# Side-chain replacements in a minibinder for glutamyl-tRNA amidotransferase

The target is a glutamyl-tRNA amidotransferase from the Terrabacteria group, or possibly one domain of it: MEYQQLQDEIKAAMKARDNHRRDILRQVHTELKAIEVNERREVTEADVDAMLKRVIKQTKETLDGSIKAGNNQERTDTLTEQVAILEGYLPKQVEGEELIALIDAVLADTGAATKKDMGRVMGELTKRTGGNFDKAAAAKELGSKLS

The starting binder has 94 residues: SRYIDRDAKEAVREMQEVARRTDDIDKLEKEAEELIKEVLRRAVDKHGYRPTLRELSNRVKYHAGGDDRAFAILDFAILDLLGEPDFAPMFRRQ

Folding the sequences together gives this model.
Amino acid sequence: MEYQQLQDEIKAAMKARDNHRRDILRQVHTELKAIEVNERREVTEADVDAMLKRVIKQTKETLDGSIKAGNNQERTDTLTEQVAILEGYLPKQVEGEELIALIDAVLADTGAATKKDMGRVMGELTKRTGGNFDKAAAAKELGSKLS
Amino acid sequence: SRYIDRDAKEAVREMQEVARRTDDIDKLEKEAEELIKEVLRRAVDKHGYRPTLRELSNRVKYHAGGDDRAFAILDFAILDLLGEPDFAPMFRRQ
């Protein structure tokens, strides 16, 4: 996600009176602005994506606490929606059936056959996906497929 | 801070007055920017004081008194001005 795109999304949320989206995106924006000012550099798409992931983690921790307290369903619902909003801006991770199909294609293309090939296969998966795949699931699947 | 509190209160009052007259977010954003510029100019020119982002945002939030829309519009303006070359120097780093 580009930094300008984030700023445009906040303005659109204000226009639409989408208060939950406005509020959680404003939190992300504040954190990114602090980086821009303190580090005196441009905010990259990687910075925005990393900040989205960090705020998702923080918001999920707050959500878990709200669920355990069980005394404010409106707050729990807001936090649930805000996690979903943030996750919608991230690139979809390669996982499940799509990951299995990609692994099979890489094994066929590389001729990888043994566990000594694990690093080479993981490297090719990284190259083809930009690193955006379920690495734990891939390692598990490759462990079962490589002798 | 005491150096920005009165001017932040006035900026919120003016933002709320404009917001009663229009729902045009582009107009509200432009007004919010001018209001925050004036807070910054007065702090720097009259007191030699540069607020942090957090200080200014907190004072605006305090005076908004639960008016989340007025706060959000003013806070967006604060963040926008932090990125503007003419106004970024009027903020102090945290």

The site is mostly helical and rich in positive charge, with target Lys11, Lys15, Arg17, Arg22, Arg26 and Lys33 lying alongside the nonpolar Ile10, Met14 and Val37. The binder faces it mainly with its second and fourth helices. Every structure here is a computer prediction, and every outcome is calculated from the modelled interface rather than measured. Each design is compared with the parent sequence, meaning the best one so far.

Design 1. Asp68Leu and Leu79Val both fall in the binder's fourth helix, where Asp68 grazes target Arg22 and Leu79 rests against target His29, Thr30 and Lys33. What is their net effect on binding? Prediction: a net loss. The variant has no reliable pose, so its contacts are unknown. Valine may be too short to fill leucine's place, but either replacement could be responsible.

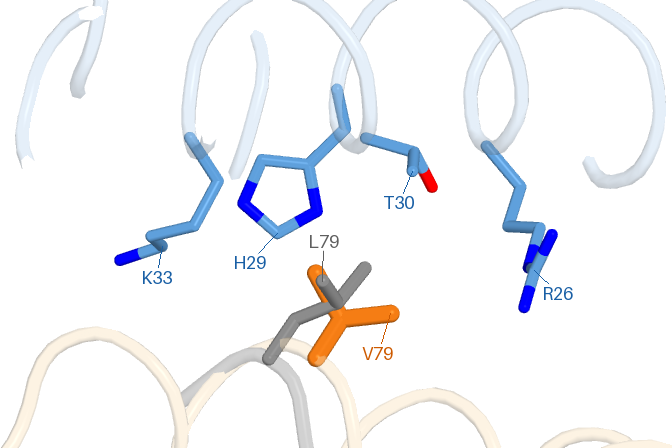
Leu79Val near target Arg26, His29, Thr30 and Lys33, with the old side chain in gray, the new one in orange and target residues in blue. Dashes in these pictures mark polar contacts in a single prediction; a bond that most other predictions lack is treated as absent in the text.

Design 2. Asp23Asn alters a binder loop residue that forms a salt bridge with target Arg17, and Ile25Leu alters a second-helix residue lying against target Met14 and Lys15. Which direction does affinity move? Prediction: downward. The binder cannot be placed with confidence. Losing the negative charge could matter, as could shifting the side-chain branch beside the target's methionine.

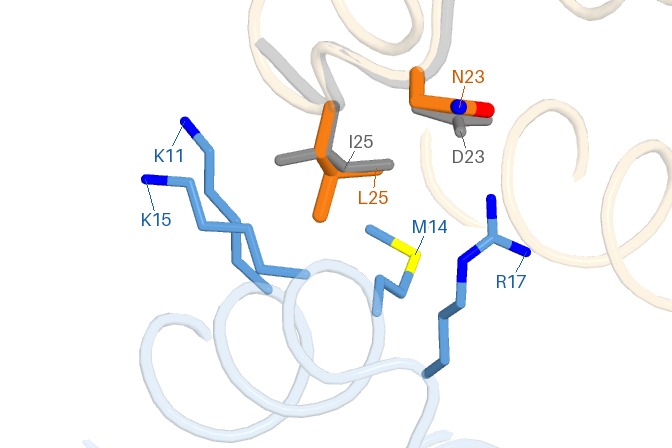
Ile25Leu and Asp23Asn, overlaid on the parent's pose, with target Lys11, Met14, Lys15 and Arg17.

Design 3. In the fourth helix, binder Phe71 brushes target Arg26, while Leu82 leans on target Lys33 and Val37. Would you expect Phe71Leu with Leu82Met to loosen the binder's hold? Prediction: yes, it loosens. No dependable pose emerges. Both new side chains are nonpolar, which suggests that shape matters as well as greasiness at one or both positions.

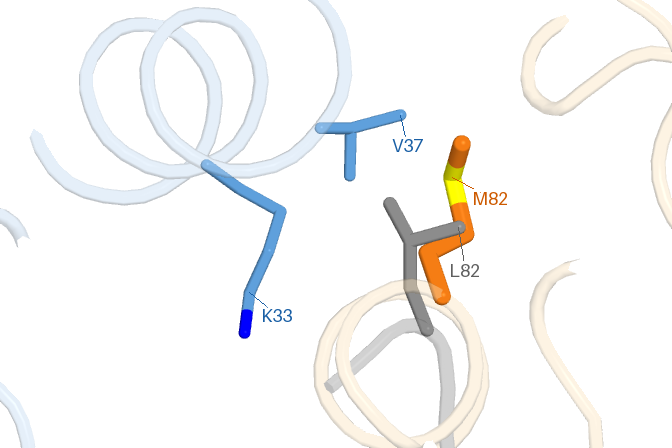
Leu82Met beside target Lys33 and Val37.

Design 4. Asp23Met and Asp68Ala remove two binder acids, the first paired with target Arg17 and the second just reaching target Arg22. What is the net effect on binding? Prediction: a net loss. The bound arrangement is uncertain. Giving up negative charge beside these arginines is a plausible cost, though the two replacements cannot be separated.

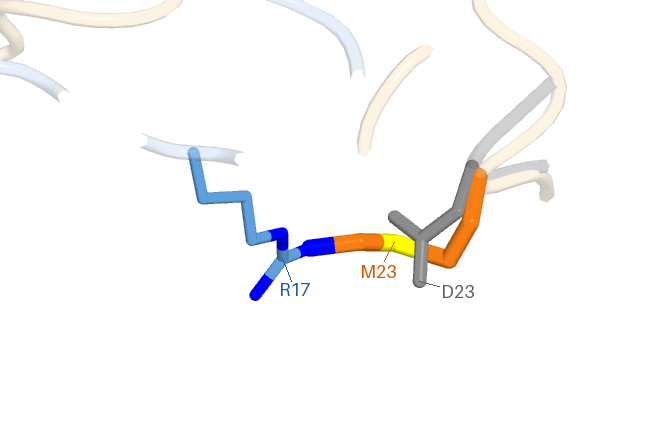
Asp23Met beside target Arg17.

Design 5. Leu79Gln changes only the binder leucine that covers target His29, Thr30 and Lys33. Which way does affinity go? Prediction: downward. There is no trustworthy pose, but this time the effect belongs to a single position. A polar amide is probably a poor substitute for hydrocarbon against the threonine's methyl group and the lysine's carbon chain.

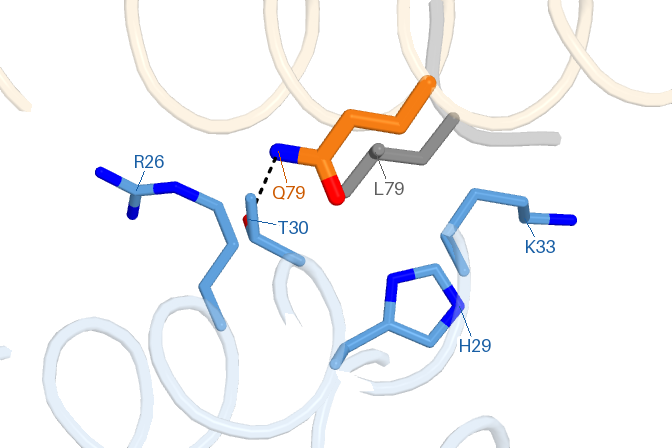
Leu79Gln with target Arg26, His29, Thr30 and Lys33.

Design 6. Ala72Leu enlarges a small residue of the binder's fourth helix that sits against target Arg22. Would you expect a looser hold? Prediction: yes, it loosens. The model cannot settle on a placement. Alanine lets a helix approach closely, and leucine's branched end may be hard to accommodate in that gap.

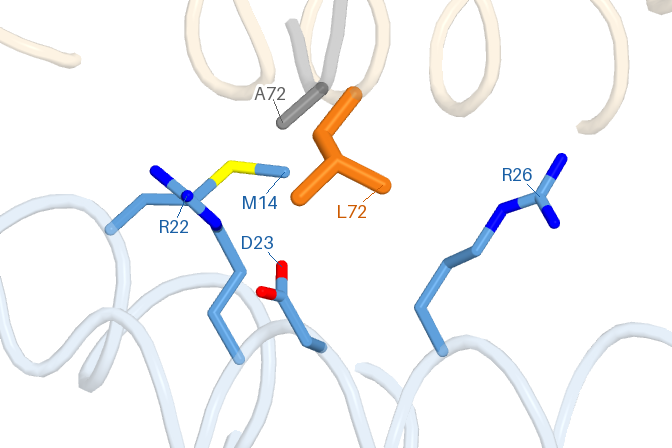
Ala72Leu with target Met14, Arg22, Asp23 and Arg26.

Design 7. Glu29Trp replaces a second-helix glutamate that lies along target Lys11 and pairs with its charge. Leu79His replaces the leucine over target His29, Thr30 and Lys33. What is the net effect on binding? Prediction: a net loss. Without a credible pose, the cause is open. Either rigid ring might fit badly, and histidine also makes position 79 more polar.

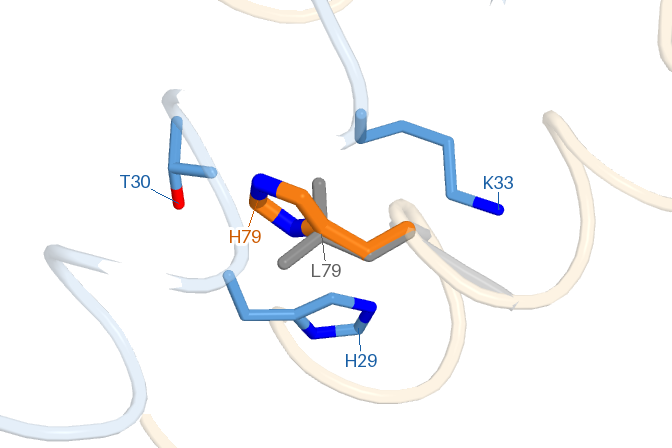
Leu79His, overlaid on the parent's pose, with target His29, Thr30 and Lys33.

Design 8. Leu82Asn puts an amide where the binder's leucine meets target Lys33 and Val37. In which direction does affinity move? Prediction: downward. The new contacts cannot be read reliably. Asparagine is close to leucine in shape but prefers water or hydrogen-bond partners, so the likely cost is lost nonpolar contact.

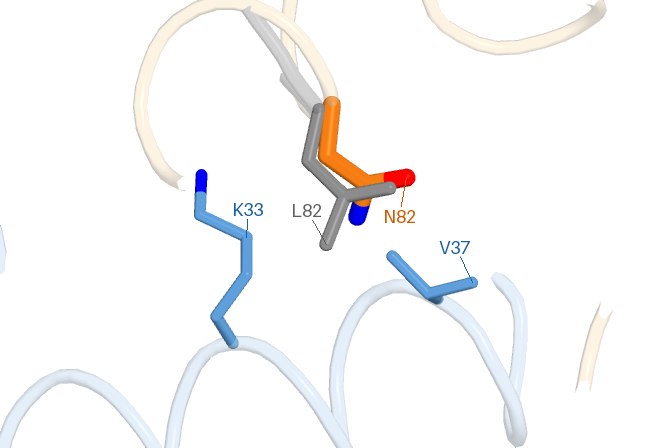
Leu82Asn, overlaid on the parent's pose, with target Lys33 and Val37.

Design 9. Glu29Asp shortens the binder acid that rests on target Lys11 and forms a salt bridge with it. Would you expect this to loosen the hold? Prediction: yes, it loosens. The pose is again uncertain, and the starting binder remains the parent sequence. Negative charge alone appears insufficient here: aspartate has less reach, offers less carbon surface and is less comfortable in a helix.

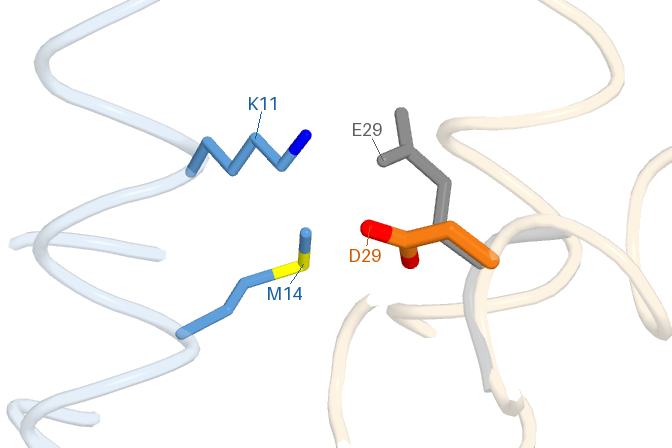
Glu29Asp, overlaid on the parent's pose, with target Lys11 and Met14.

Design 10. Arg69His replaces a fourth-helix arginine that lies against target Arg17, with their positive charges close together. What is the net effect on binding? Prediction: a large net gain. His69 keeps the contact with Arg17 and adds a hydrogen bond to it. Elsewhere, binder Asp68 gains a backbone hydrogen bond to target Arg22, while binder Asp75 loses its close packing with target Arg26. Histidine is mostly neutral, so relief of charge repulsion is the likeliest explanation. This design becomes the parent sequence.

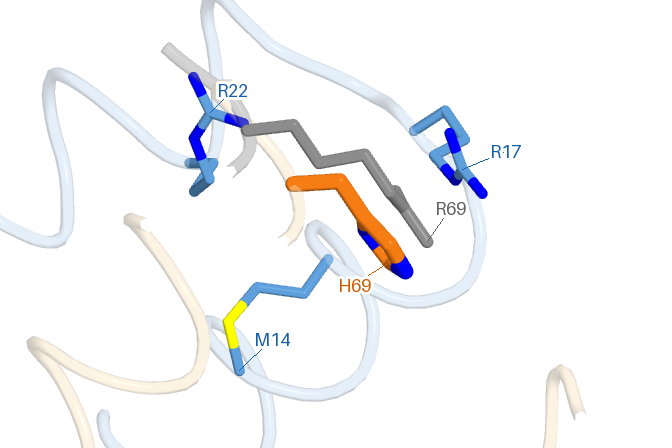
Arg69His with target Met14, Arg17 and Arg22.

Design 11. Glu29Ile replaces the binder's salt-bridge partner for target Lys11, and Gly83Thr adds a side chain where the fourth helix only skims target Lys33 and Glu36. Which direction does affinity move? Prediction: upward. Ile29 lies against Lys11, while Thr83 meets both Lys33 and Glu36 and hydrogen-bonds to the lysine. The hydrogen bonds gained in design 10 disappear, as does binder Leu82's contact with target Val37. The new contacts seem to outweigh those losses, though neither replacement can take the credit alone. Both join His69 in the parent sequence.

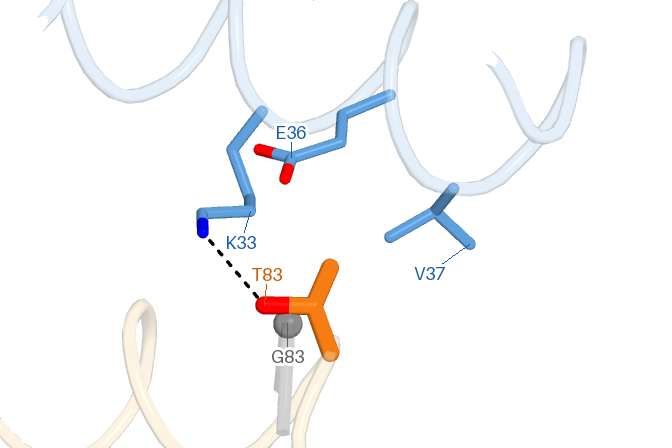
Gly83Thr with target Lys33, Glu36 and Val37.

Design 12. Val39Leu, in the binder's second helix, and Thr52Ser, in a loop, change residues with no consistent target contact. Would you expect them to loosen the hold? Prediction: no, the hold is about the same. The new residues make no lasting contact either, as one might expect of mild changes outside the interface. Neither is carried forward.

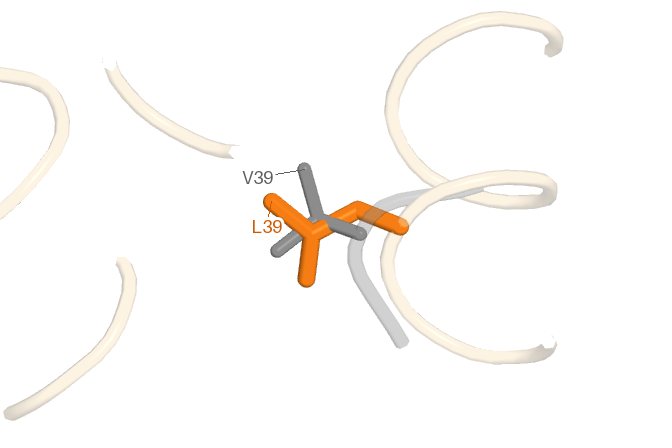
Val39Leu, with no target residue near enough to draw.

Design 13. Asp68Glu lengthens the binder acid at the fringe of target Arg22. Leu79Trp replaces the leucine that covers target His29, Thr30 and Lys33 and now also makes a backbone hydrogen bond to that lysine. What is the net effect on binding? Prediction: a net loss. Glu68 gains a salt bridge and a backbone hydrogen bond to Arg22, and binder Ile29 reaches target Met14. Trp79, however, trades His29 for target Arg26 and drops the bond to Lys33. Binder Phe71 loses contact with Arg26, and binder Phe76 with target Gln7 and His29. The bulky tryptophan may disturb its neighbors more than a new salt bridge can repay.

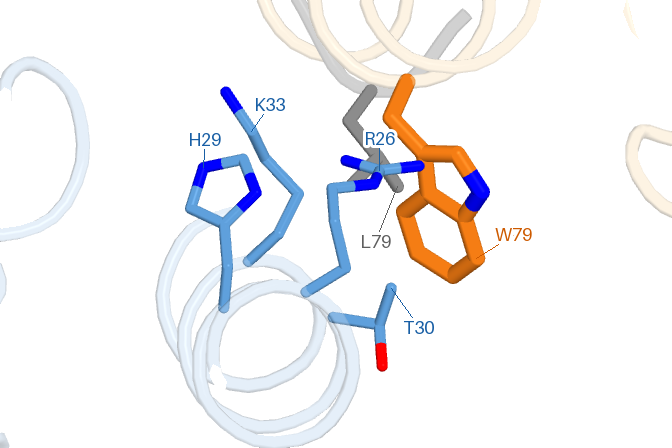
Leu79Trp with target Arg26, His29, Thr30 and Lys33.

Design 14. His69Trp enlarges the binder ring resting on target Arg17, and Leu79Lys puts a charge in place of the leucine over target His29, Thr30 and Lys33. Which way does affinity go? Prediction: nowhere much; it stays about level. Trp69 keeps the Arg17 contact and hydrogen-bonds to the backbone of target Met14. Lys79 preserves leucine's contacts and adds a hydrogen bond to Thr30, but brings its charge near target Arg26. Binder Leu82 regains target Val37. Lysine's carbon chain may stand in for leucine, or a gain from one replacement may mask a loss from the other. The parent sequence is retained.

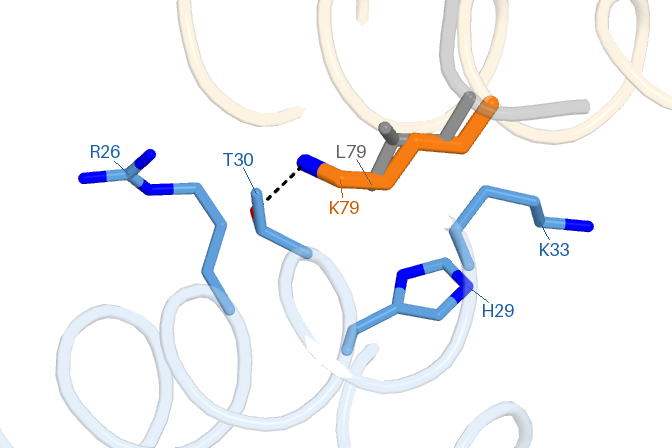
Leu79Lys with target Arg26, His29, Thr30 and Lys33.

Design 15. Asp68Gln neutralizes the binder residue that lightly touches target Arg22. Would you expect a looser hold? Prediction: no, the hold is essentially unchanged. Gln68 makes the same glancing contact, suggesting that this charge contributes little in the current parent sequence. The replacement is not kept.

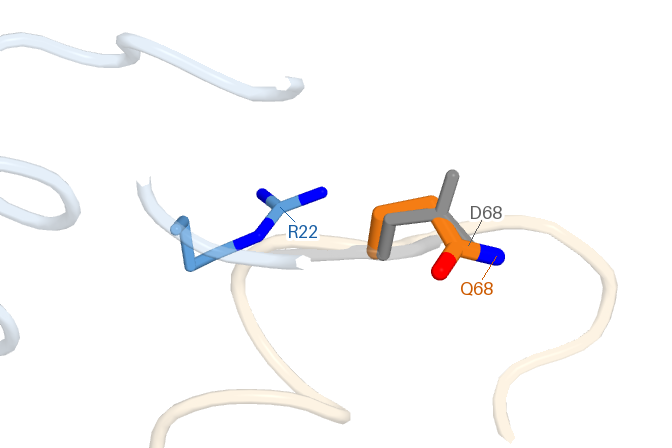
Asp68Gln beside target Arg22.

Design 16. Ala72Tyr and Phe76Trp enlarge neighbors on the binder's fourth helix. In the parent sequence, Ala72 touches target Met14 and Arg22, and Phe76 nestles among target Gln7, Ile10, Lys11, Met14 and His29. What is the net effect on binding? Prediction: a net loss. Trp76 keeps the same partners. Tyr72 leaves Met14, lies against target Arg22 and Arg26, and hydrogen-bonds to the target's Asp23. Binder His69 recovers its hydrogen bond to target Arg17, but binder Phe71 loses Arg26, and target Lys33 loses both its backbone bond with binder Leu79 and its contact with Leu82. Added bulk at either position may keep the helix from seating fully.

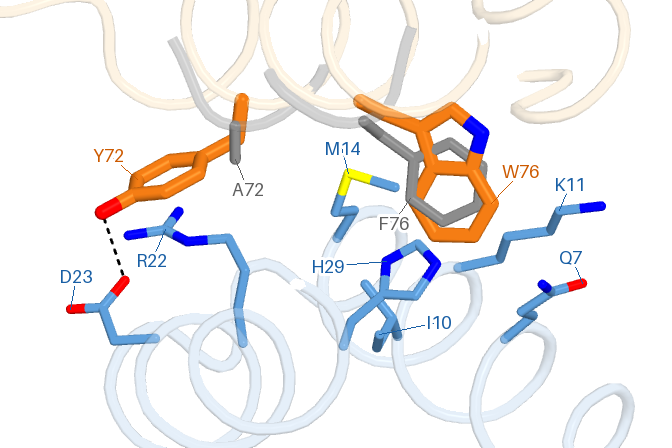
Phe76Trp and Ala72Tyr with target Gln7, Ile10, Lys11, Met14, Arg22, Asp23 and His29.

Design 17. Ala72Met puts a long, unbranched side chain where the binder's alanine meets target Met14 and Arg22. Which direction does affinity move? Prediction: it stays roughly put. Met72 gives up Met14 and extends across target Arg22, Asp23 and Arg26. Binder Asp68 forms a salt bridge with Arg22, and binder Leu82 regains target Val37. Flexibility may let methionine find room that leucine and tyrosine cannot, although leucine was tried in an earlier parent and tyrosine only in a pair. The parent sequence keeps its alanine.

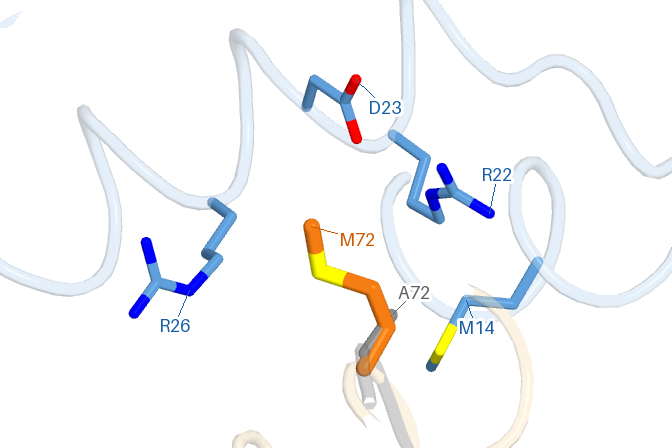
Ala72Met with target Met14, Arg22, Asp23 and Arg26.

The best overall is design 11, which carries Arg69His, Glu29Ile and Gly83Thr. Its interface is modelled with confidence, and its predicted binding is far better than that of the starting binder.

Its sequence is: SRYIDRDAKEAVREMQEVARRTDDIDKLIKEAEELIKEVLRRAVDKHGYRPTLRELSNRVKYHAGGDDHAFAILDFAILDLLTEPDFAPMFRRQ

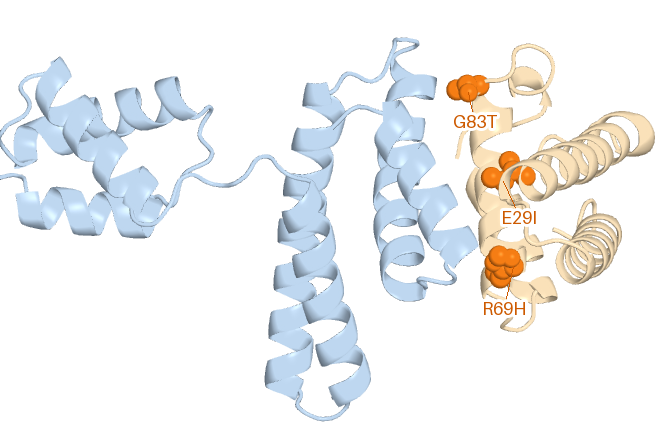
The whole final complex, with the target in pale blue, the binder in pale orange and the side chains of Glu29Ile, Arg69His and Gly83Thr as orange spheres.

The predictions favor a binder whose fourth helix lays a largely nonpolar face across this positively charged site. Binder Phe76 sits among target Ile10, Met14 and their neighbors, while Leu79 and Leu82 continue the packing toward target Lys33. Leucine suits both of those positions, and an amide at either lowers predicted binding. At binder position 72, alanine is enough and flexible methionine is tolerated.

The clearest preference is at binder position 69, where a mostly neutral histidine does far better than arginine opposite target Arg17. Binder Ile29 and Thr83 are favored as a pair, one offering hydrocarbon to target Lys11 and the other a small hydrogen-bonding side chain to target Lys33. Around them, binder Ile25 covers target Met14, binder Phe71 rests on target Arg26, and binder Asp26 and Asp75 form salt bridges with target Lys11 and Arg26, respectively.

The predictions argue against a positive charge facing target Arg17, an aspartate at binder position 29, and amides in place of the interface leucines. They also suggest caution with larger rings at binder positions 72, 76 and 79. These were tried only in paired replacements, but those designs lose packing along the helix and have weaker predicted binding despite their new polar contacts.